Engineer: The target is a tail fiber assembly protein from Pseudomonas rustica: APSVTPESQFQVRTELRAAALAAIAPLQYAVDLGIAEEAEAALLNEWKKYVVDLSRIDKKPGWPTEVIWPAIPA

The starting binder is a nanobody, numbered sequentially along its chain: QVQLQESGGGLVQAGGSLRLSCAASGNIFLALAMGWYRQAPGKEREFVASIDINGVKNYADSVKGRFTISRDNAKNTVYLQMNSLKPEDTAVYYCAVSRTQRLTEDSDVDYWGQGTQVTVSS

Folding the sequences together gives this model.
């Protein structure tokens, strides 16, 4: 099996971040337009926190071989 | 949403092999862990195997040495190679995914597949 390297883990982060930004966009629009439901605003905050956590992942213990990825918001 | 599509089930003689596949559509990284559970008639669903995004694998004792789990992140797909099959392996096999890296209990599962029948005849 391919070994875990910093490069492979940065690729995983890139993919997780892309999915997160795609999820954020419509929620952010709903908030900006003043039509967001409370659940949508809460989920948006969870996704923003998730993106922040991803940005710091290479500074956490276990990088790069034993990374504990943040749970995906839902 | 995550959609799970299993394939590869069927009828096989004892001692034979099958390879199950499960493709997840949607966001590939909603599946930080992927795995397989099974349910035989009249029994509770049980864990079979899991693999997380870092490649860490877990197996039920009953299948160790006979089953091998793997994943292809580019295809968002998990595989279960089942060798040395026994009649006791007969069950509906369910693909399972988790939004965390843990997948060993039913409560860890965020999305279930529809199931694929595996029948091992004596």
């Amino acid at each position: 099996a391919p070994s875990v390297t910093p490069e492979s883990q940065f690729q995983v982060r890139t993919e997780l971040r892309a999915a997160a930004l795609a999820a954020i966009a419509p929620l952010q629009y709903a908030v900006d337009l003043g039509i967001a439901e409370e659940a949508e605003a809460a989920l948006l905050n969870e996704w923003k926190k998730y993106v922040v956590d991803l940005s710091r992942i290479d500074k956490k213990p276990g990088w790069p071989t034993e990374v504990i990825w943040p749970a995906i918001p839902a | 949403q995550v959609q799970l599509q299993e394939s590869g089930g069927g009828l096989v003689q004892a001692g034979g092999s099958l390879r199950l596949s499960c493709a997840a559509s949607g966001n590939i990284f909603l599946a930080l862990a992927m795995g397989w559970y099974r349910q035989a008639p009249g029994k509770e669903r049980e864990f079979v195997a899991s693999i997380d995004i870092n490649g860490v694998k877990n197996y039920a004792d009953s299948v160790k040495g006979r089953f091998t789990i793997s994943r292809d992140n580019a295809k968002n797909t998990v595989y279960l190679q089942m060798n040395s099959l026994k009649p006791e392996d007969t069950a509906v096999y369910y693909c399972a995914v988790s939004r965390t890296q843990r997948l060993t209990e039913d409560s860890d599962v965020d999305y279930w597949g529809q199931g694929t029948q595996v029948t091992v005849s004596s």

Analyst: All structures and outcomes here are computed, and none has been measured experimentally.

Engineer: The first trial makes A31L in CDR1 and N54D in CDR2. Binder Ala31 grazes target Ile72, while Asn54 hydrogen-bonds to target Gln9, Trp69 and the Val67 backbone. Do these substitutions reduce predicted binding?

Analyst: Yes, sharply, and no reliable pose emerges. Aspartate lacks asparagine's hydrogen-bond donor, which may matter beside a backbone carbonyl, though the bulkier Leu31 could also contribute.

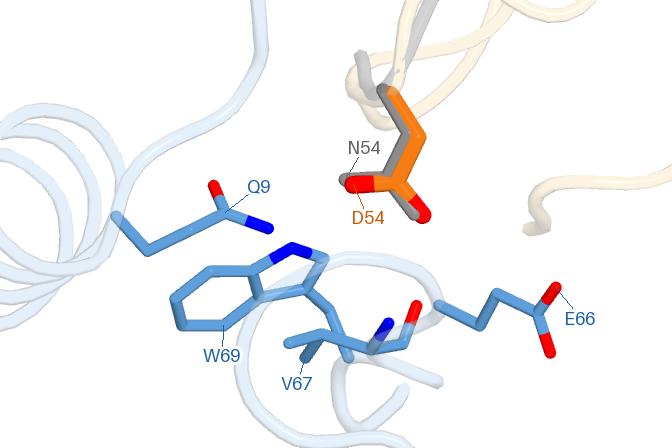
N54D on the earlier pose near target Gln9, Val67 and Trp69, with the old side chain gray, the new one orange and target residues blue. In every panel, a dashed line is a polar contact in that particular model; the discussion ignores those that don't recur across predictions.

Engineer: Binder Leu30 brushes target Ile72, and Ile53 rests against target Val12 and Trp69. Do L30I and I53Y bring about stronger predicted binding?

Analyst: No, it weakens, and the placement becomes uncertain. Tyrosine may fit poorly where isoleucine sat, but its effect is not isolated.

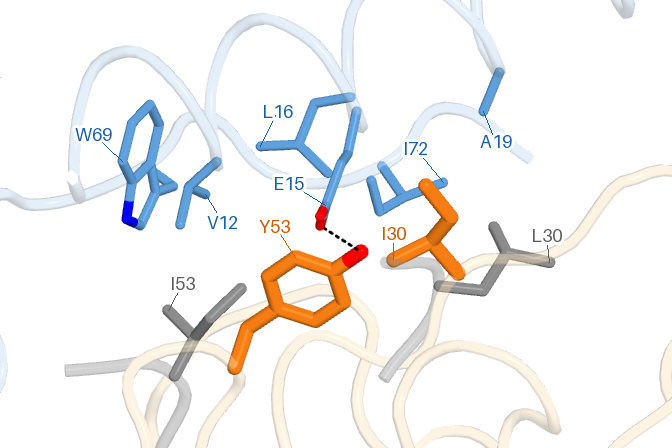
L30I and I53Y near target Val12, Leu16, Trp69 and Ile72.

Engineer: Binder Phe29 skims target Ile72, and Asp106 in CDR3 has no lasting contact. Is the F29Y, D106L variant predicted to bind more tightly?

Analyst: Yes, and it becomes the running best. Tyr29 lightly meets target Ala19 and Ala23, Leu106 makes no stable contact, and binder Gln101 loses its hydrogen bond to the target's Val67 backbone. These contacts do not explain the gain.

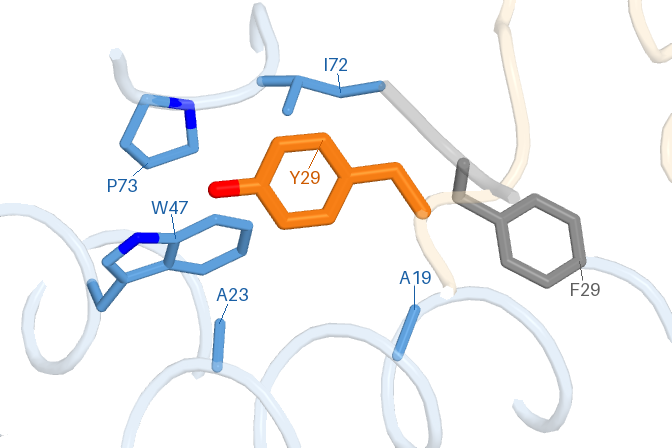
F29Y on the new pose near target Ala19, Ala23 and Ile72.

Engineer: Binder Asn54 now only brushes target Val4, Gln9, Val12, Val67 and Trp69. Does N54H, with Y29F reverting the tyrosine near target Ala19 and Ala23, reduce predicted binding?

Analyst: Yes, greatly, leaving no dependable pose. The starting design accommodates Phe29, so suspicion falls on histidine, whose ring may not fit asparagine's place.

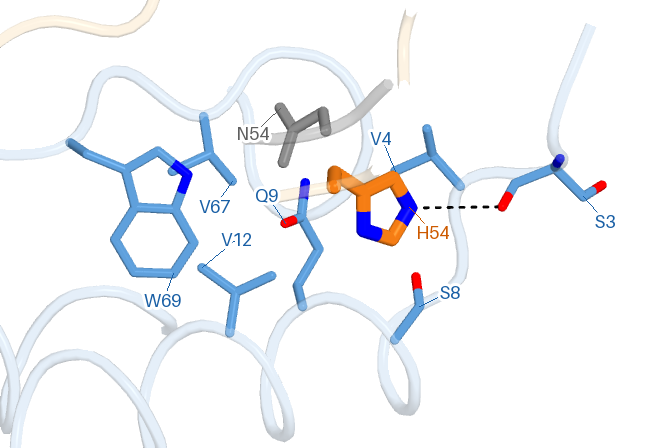
N54H near target Gln9, Val12, Val67 and Trp69.

Engineer: Next, Y29I replaces that same tyrosine, and T100Y replaces a CDR3 threonine grazing target Ala71. Is stronger binding predicted than for the running best?

Analyst: No, it weakens. Ile29 brushes only target Ala19, Tyr100 settles against Ala71, and binder Gln101 regains its bond to target Val67. The added contacts leave the decline unexplained.

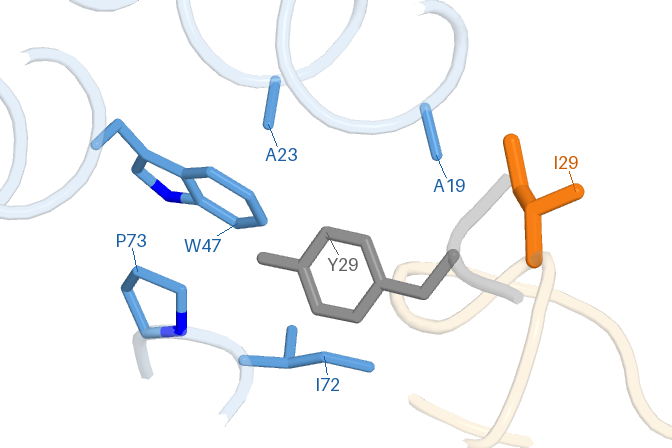
Y29I near target Ala19, Ala23 and Trp47.

Engineer: Y29L comes with I53L, which changes the isoleucine against target Val12 and Trp69. Is this variant expected to bind more tightly?

Analyst: No, far more weakly, with no trustworthy placement. Leucine is as hydrophobic as isoleucine but branches differently, so position 53 may depend on shape. Leu29 could share the responsibility.

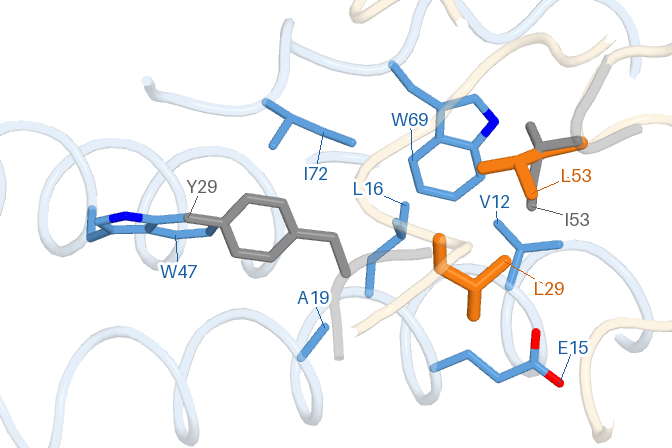
Y29L and I53L on the earlier pose near target Val12, Leu16, Ala19 and Trp69.

Engineer: Binder Gln101 lies against target Trp69 and hydrogen-bonds to its backbone. Does Q101V, together with I53D beside target Val12 and Trp69, reduce predicted binding?

Analyst: Yes, severely, and the pose is unresolved. Aspartate brings charge to a hydrophobic patch, and valine's side chain cannot hydrogen-bond. Either could be enough.

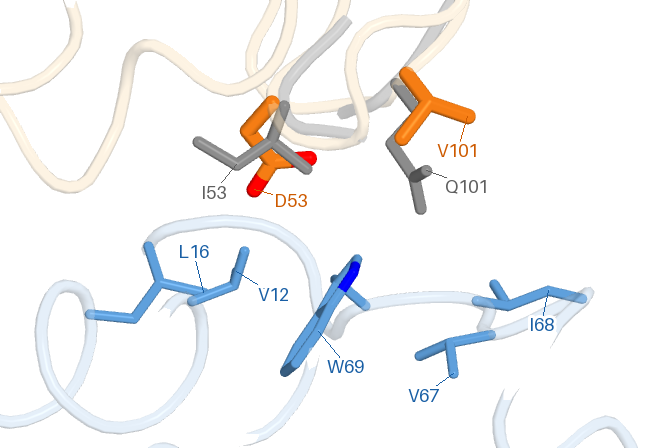
I53D and Q101V on the earlier pose near target Val12, Val67 and Trp69.

Engineer: Binder Ile28 has no steady contact, and Y29G would remove the ring near target Ala19 and Ala23. Do I28P and Y29G strengthen predicted binding?

Analyst: No, it roughly matches the running best, which stays. Neither new residue holds a contact. Binder Asn54 and Gln101 gain bonds to the target's Val67 backbone, while Leu30 leaves target Glu15. The tyrosine seems dispensable, at least alongside Pro28.

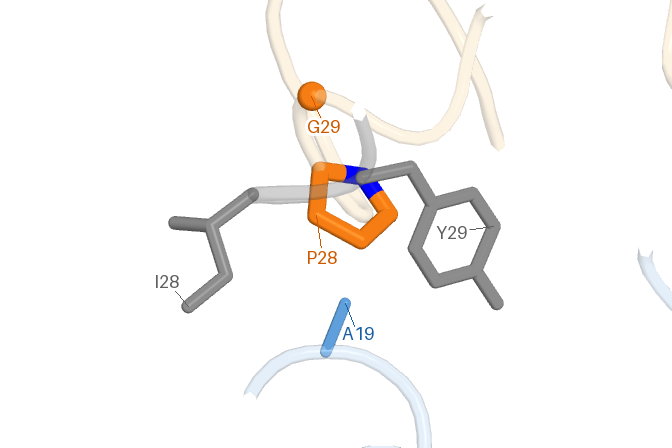
Y29G and I28P on the new pose near target Ala19.

Engineer: Y29W and I53Y enlarge the binder residues facing target Ala19 and Ala23, and Val12 and Trp69, respectively. Is tighter binding predicted?

Analyst: No, it is much weaker, without a credible pose. Tyr53 again accompanies a decline, consistent with a poor fit, although tryptophan may add crowding.

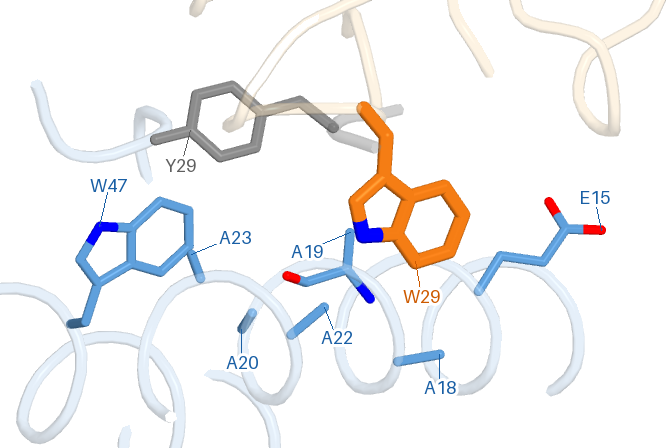
Y29W on the earlier pose near target Glu15, Ala19, Ala23 and Trp47.

Engineer: Binder Leu32 nestles against target Leu16, Trp69 and Ile72. Does L32W, paired with Y29G, reduce predicted binding?

Analyst: Yes, heavily, and no placement is convincing. Gly29 is tolerated alongside Pro28, so the likelier cause is tryptophan overfilling leucine's hydrophobic niche.

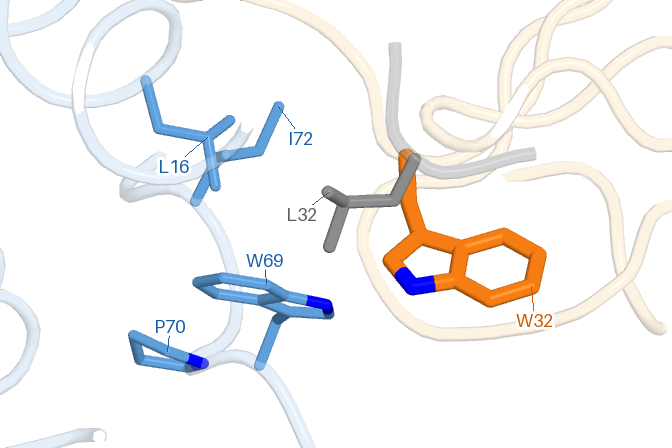
L32W near target Leu16, Trp69, Pro70 and Ile72.

Engineer: Y29E and Q101K put charges at the binder's light contact with target Ala19 and Ala23 and its backbone bond to target Trp69. Does stronger predicted binding result?

Analyst: No, it falls steeply, and the pose is unreliable. Lysine cannot both donate and accept hydrogen bonds as glutamine does, and glutamate may suit the nonpolar alanines poorly.

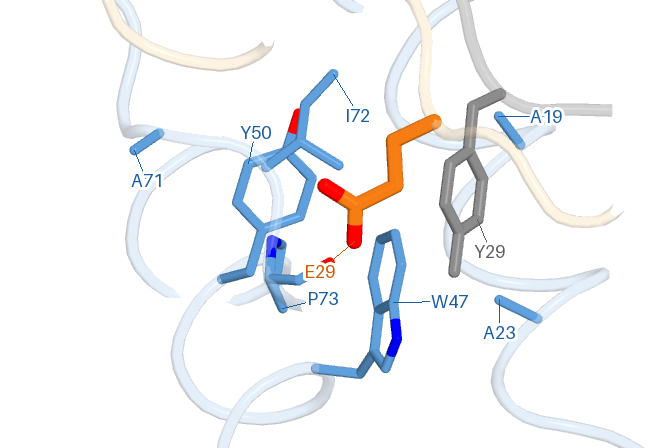
Y29E on the earlier pose near target Ala19, Ala23 and Trp47.

Engineer: Binder Arg99 in CDR3 lies along target Ile72 and Ala74, bonding to the Ile72 backbone through both its main chain and side chain. Is the Y29F, R99E variant expected to bind more tightly?

Analyst: No, much more weakly, with no settled pose. Glutamate could keep the main-chain bond, but lacks arginine's reach and side-chain donors. That seems a likelier cause than restoring Phe29.

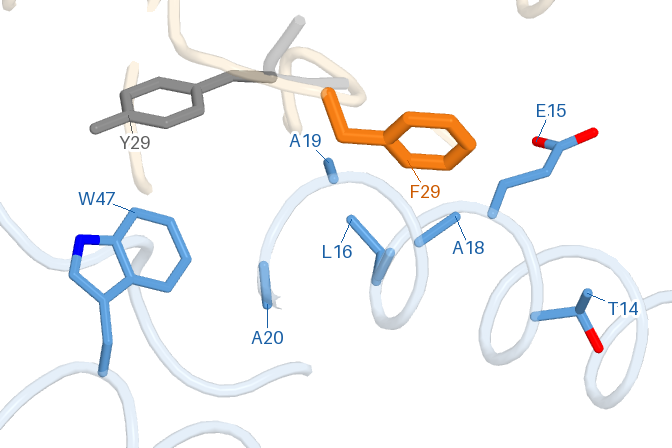
Y29F on the earlier pose near target Glu15, Leu16, Ala19 and Trp47.

Engineer: Q101S shortens the glutamine bonded to target Trp69, and Y111A trims a CDR3 tyrosine grazing target Ala74. Do they reduce predicted binding?

Analyst: Yes, drastically, and the placement is doubtful. Serine is polar but probably too short to reach the target backbone. Losing Tyr111 might also unsettle the loop.

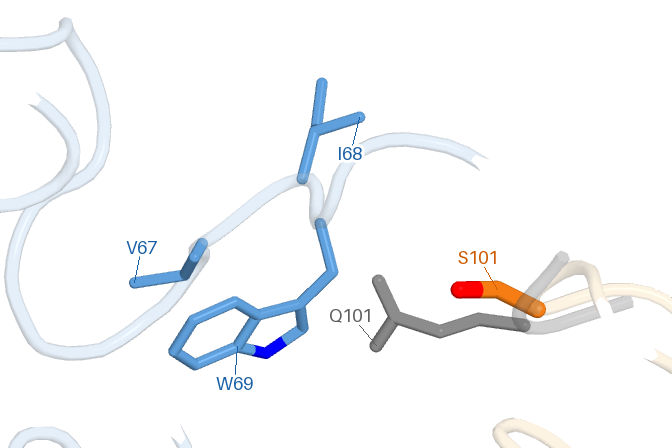
Q101S near target Val67, Ile68 and Trp69.

Engineer: Neither binder Val56 in CDR2 nor Arg102 in CDR3 contacts the target consistently. Do V56R and R102W bring about stronger predicted binding?

Analyst: Yes, and both carry forward into the running best. Trp102 rests on target Ile68, and Arg56 brushes target Glu66. Binder Gln101 regains its bond to the Val67 backbone but no longer lies against Trp69. Added hydrophobic burial and complementary charge are both plausible contributors.

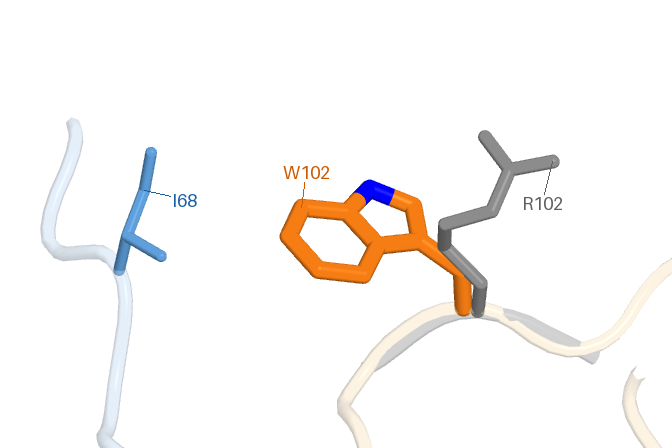
R102W beside target Ile68.

Engineer: Binder Ile53 now leans on target Val12, and Gln101 bonds to the backbone of target Val67 and Trp69. Is the I53F, Q101L variant predicted to bind more tightly?

Analyst: No, far more weakly, and no clear pose appears. Leucine forfeits glutamine's hydrogen bonds, while phenylalanine may again be the wrong shape for position 53.

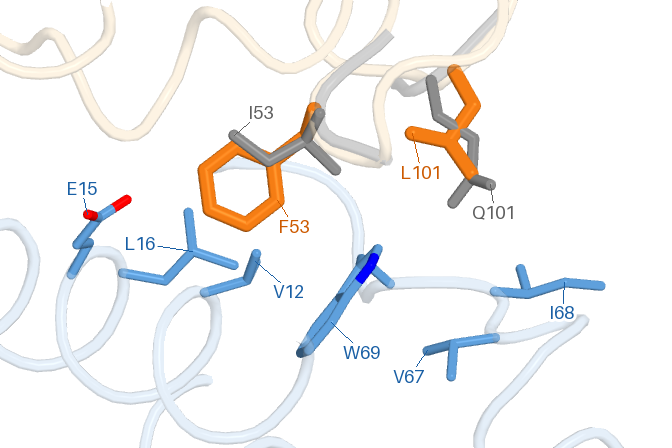
I53F and Q101L on the earlier pose near target Val12, Val67 and Trp69.

Engineer: Binder Ile28 and Ala31 currently have no lasting contacts. Do I28P and A31M reduce predicted binding?

Analyst: No, they increase it, and both join the running best. Met31 grazes target Ile72, while Pro28 has no steady contact. Binder Tyr29 now sits against target Glu15 and Leu16, Leu30 trades those residues for Ala19, and Leu32 leaves Leu16. The pair may reseat CDR1, though neither substitution is isolated.

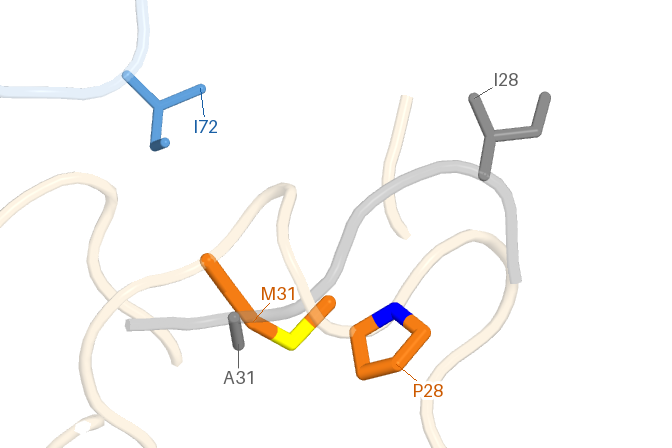
I28P and A31M on the new pose near target Ile72.

Engineer: Binder Leu30 rests against target Ala19 and Trp47, and Arg99 still holds target Ile72 and Ala74. Do L30P and R99Q strengthen predicted binding?

Analyst: No, it weakens greatly, with no secure pose. Proline may distort CDR1 and give up hydrophobic contact, while glutamine, like glutamate, is shorter than arginine and lacks its positive charge.

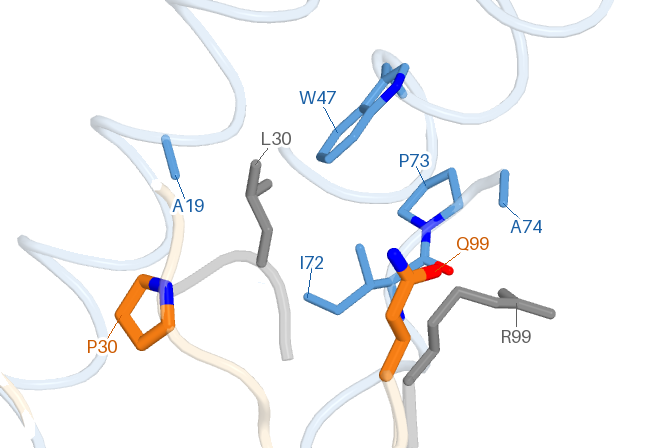
R99Q and L30P on the earlier pose near target Ala19, Trp47, Ile72 and Ala74.

Engineer: Which design is best overall?

Analyst: The one carrying I28P, F29Y, A31M, V56R, R102W and D106L. It has a confidently modelled interface and far better predicted binding than the start: QVQLQESGGGLVQAGGSLRLSCAASGNPYLMLAMGWYRQAPGKEREFVASIDINGRKNYADSVKGRFTISRDNAKNTVYLQMNSLKPEDTAVYYCAVSRTQWLTELSDVDYWGQGTQVTVSS

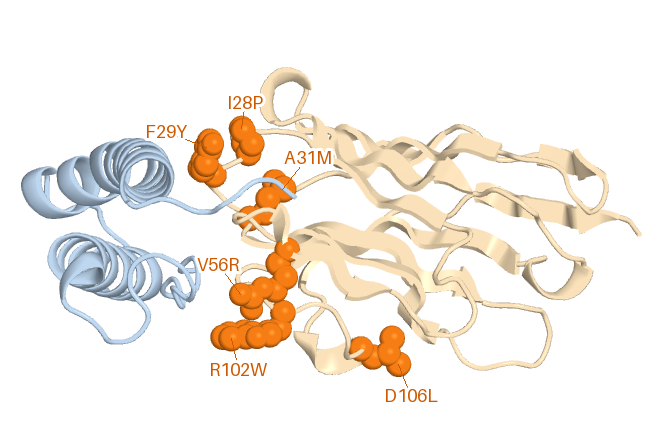
The final complex, with the target pale blue, the binder pale orange and side chains differing from the start as orange spheres.

Engineer: What does this target want from a binder?

Analyst: The predictions favor hydrophobic contact with its helical surface, combined with hydrogen bonds to its loop backbone from Val67 to Ile72. For the polar contacts, they favor binder Asn54 bonding to target Gln9 and Trp69, Gln101 bonding to the Val67 and Trp69 backbone, and the long Arg99 along Ile72 and Ala74.

For packing, they favor aliphatic side chains: binder Ile53 against target Val12, Leu16 and Trp69, Leu32 against Ile72, and Leu30 against Ala19 and Trp47. Aromatics fit at the edges, with binder Tyr29 on target Glu15 and Leu16, and Trp102 on Ile68.

They disfavor tryptophan at binder position 32 and every replacement tried at 53, 54, 99 and 101, even similar ones, although substitutions come in pairs, so individual effects remain inferences. The predicted gains come from keeping that core and changing residues that start with little or no target contact.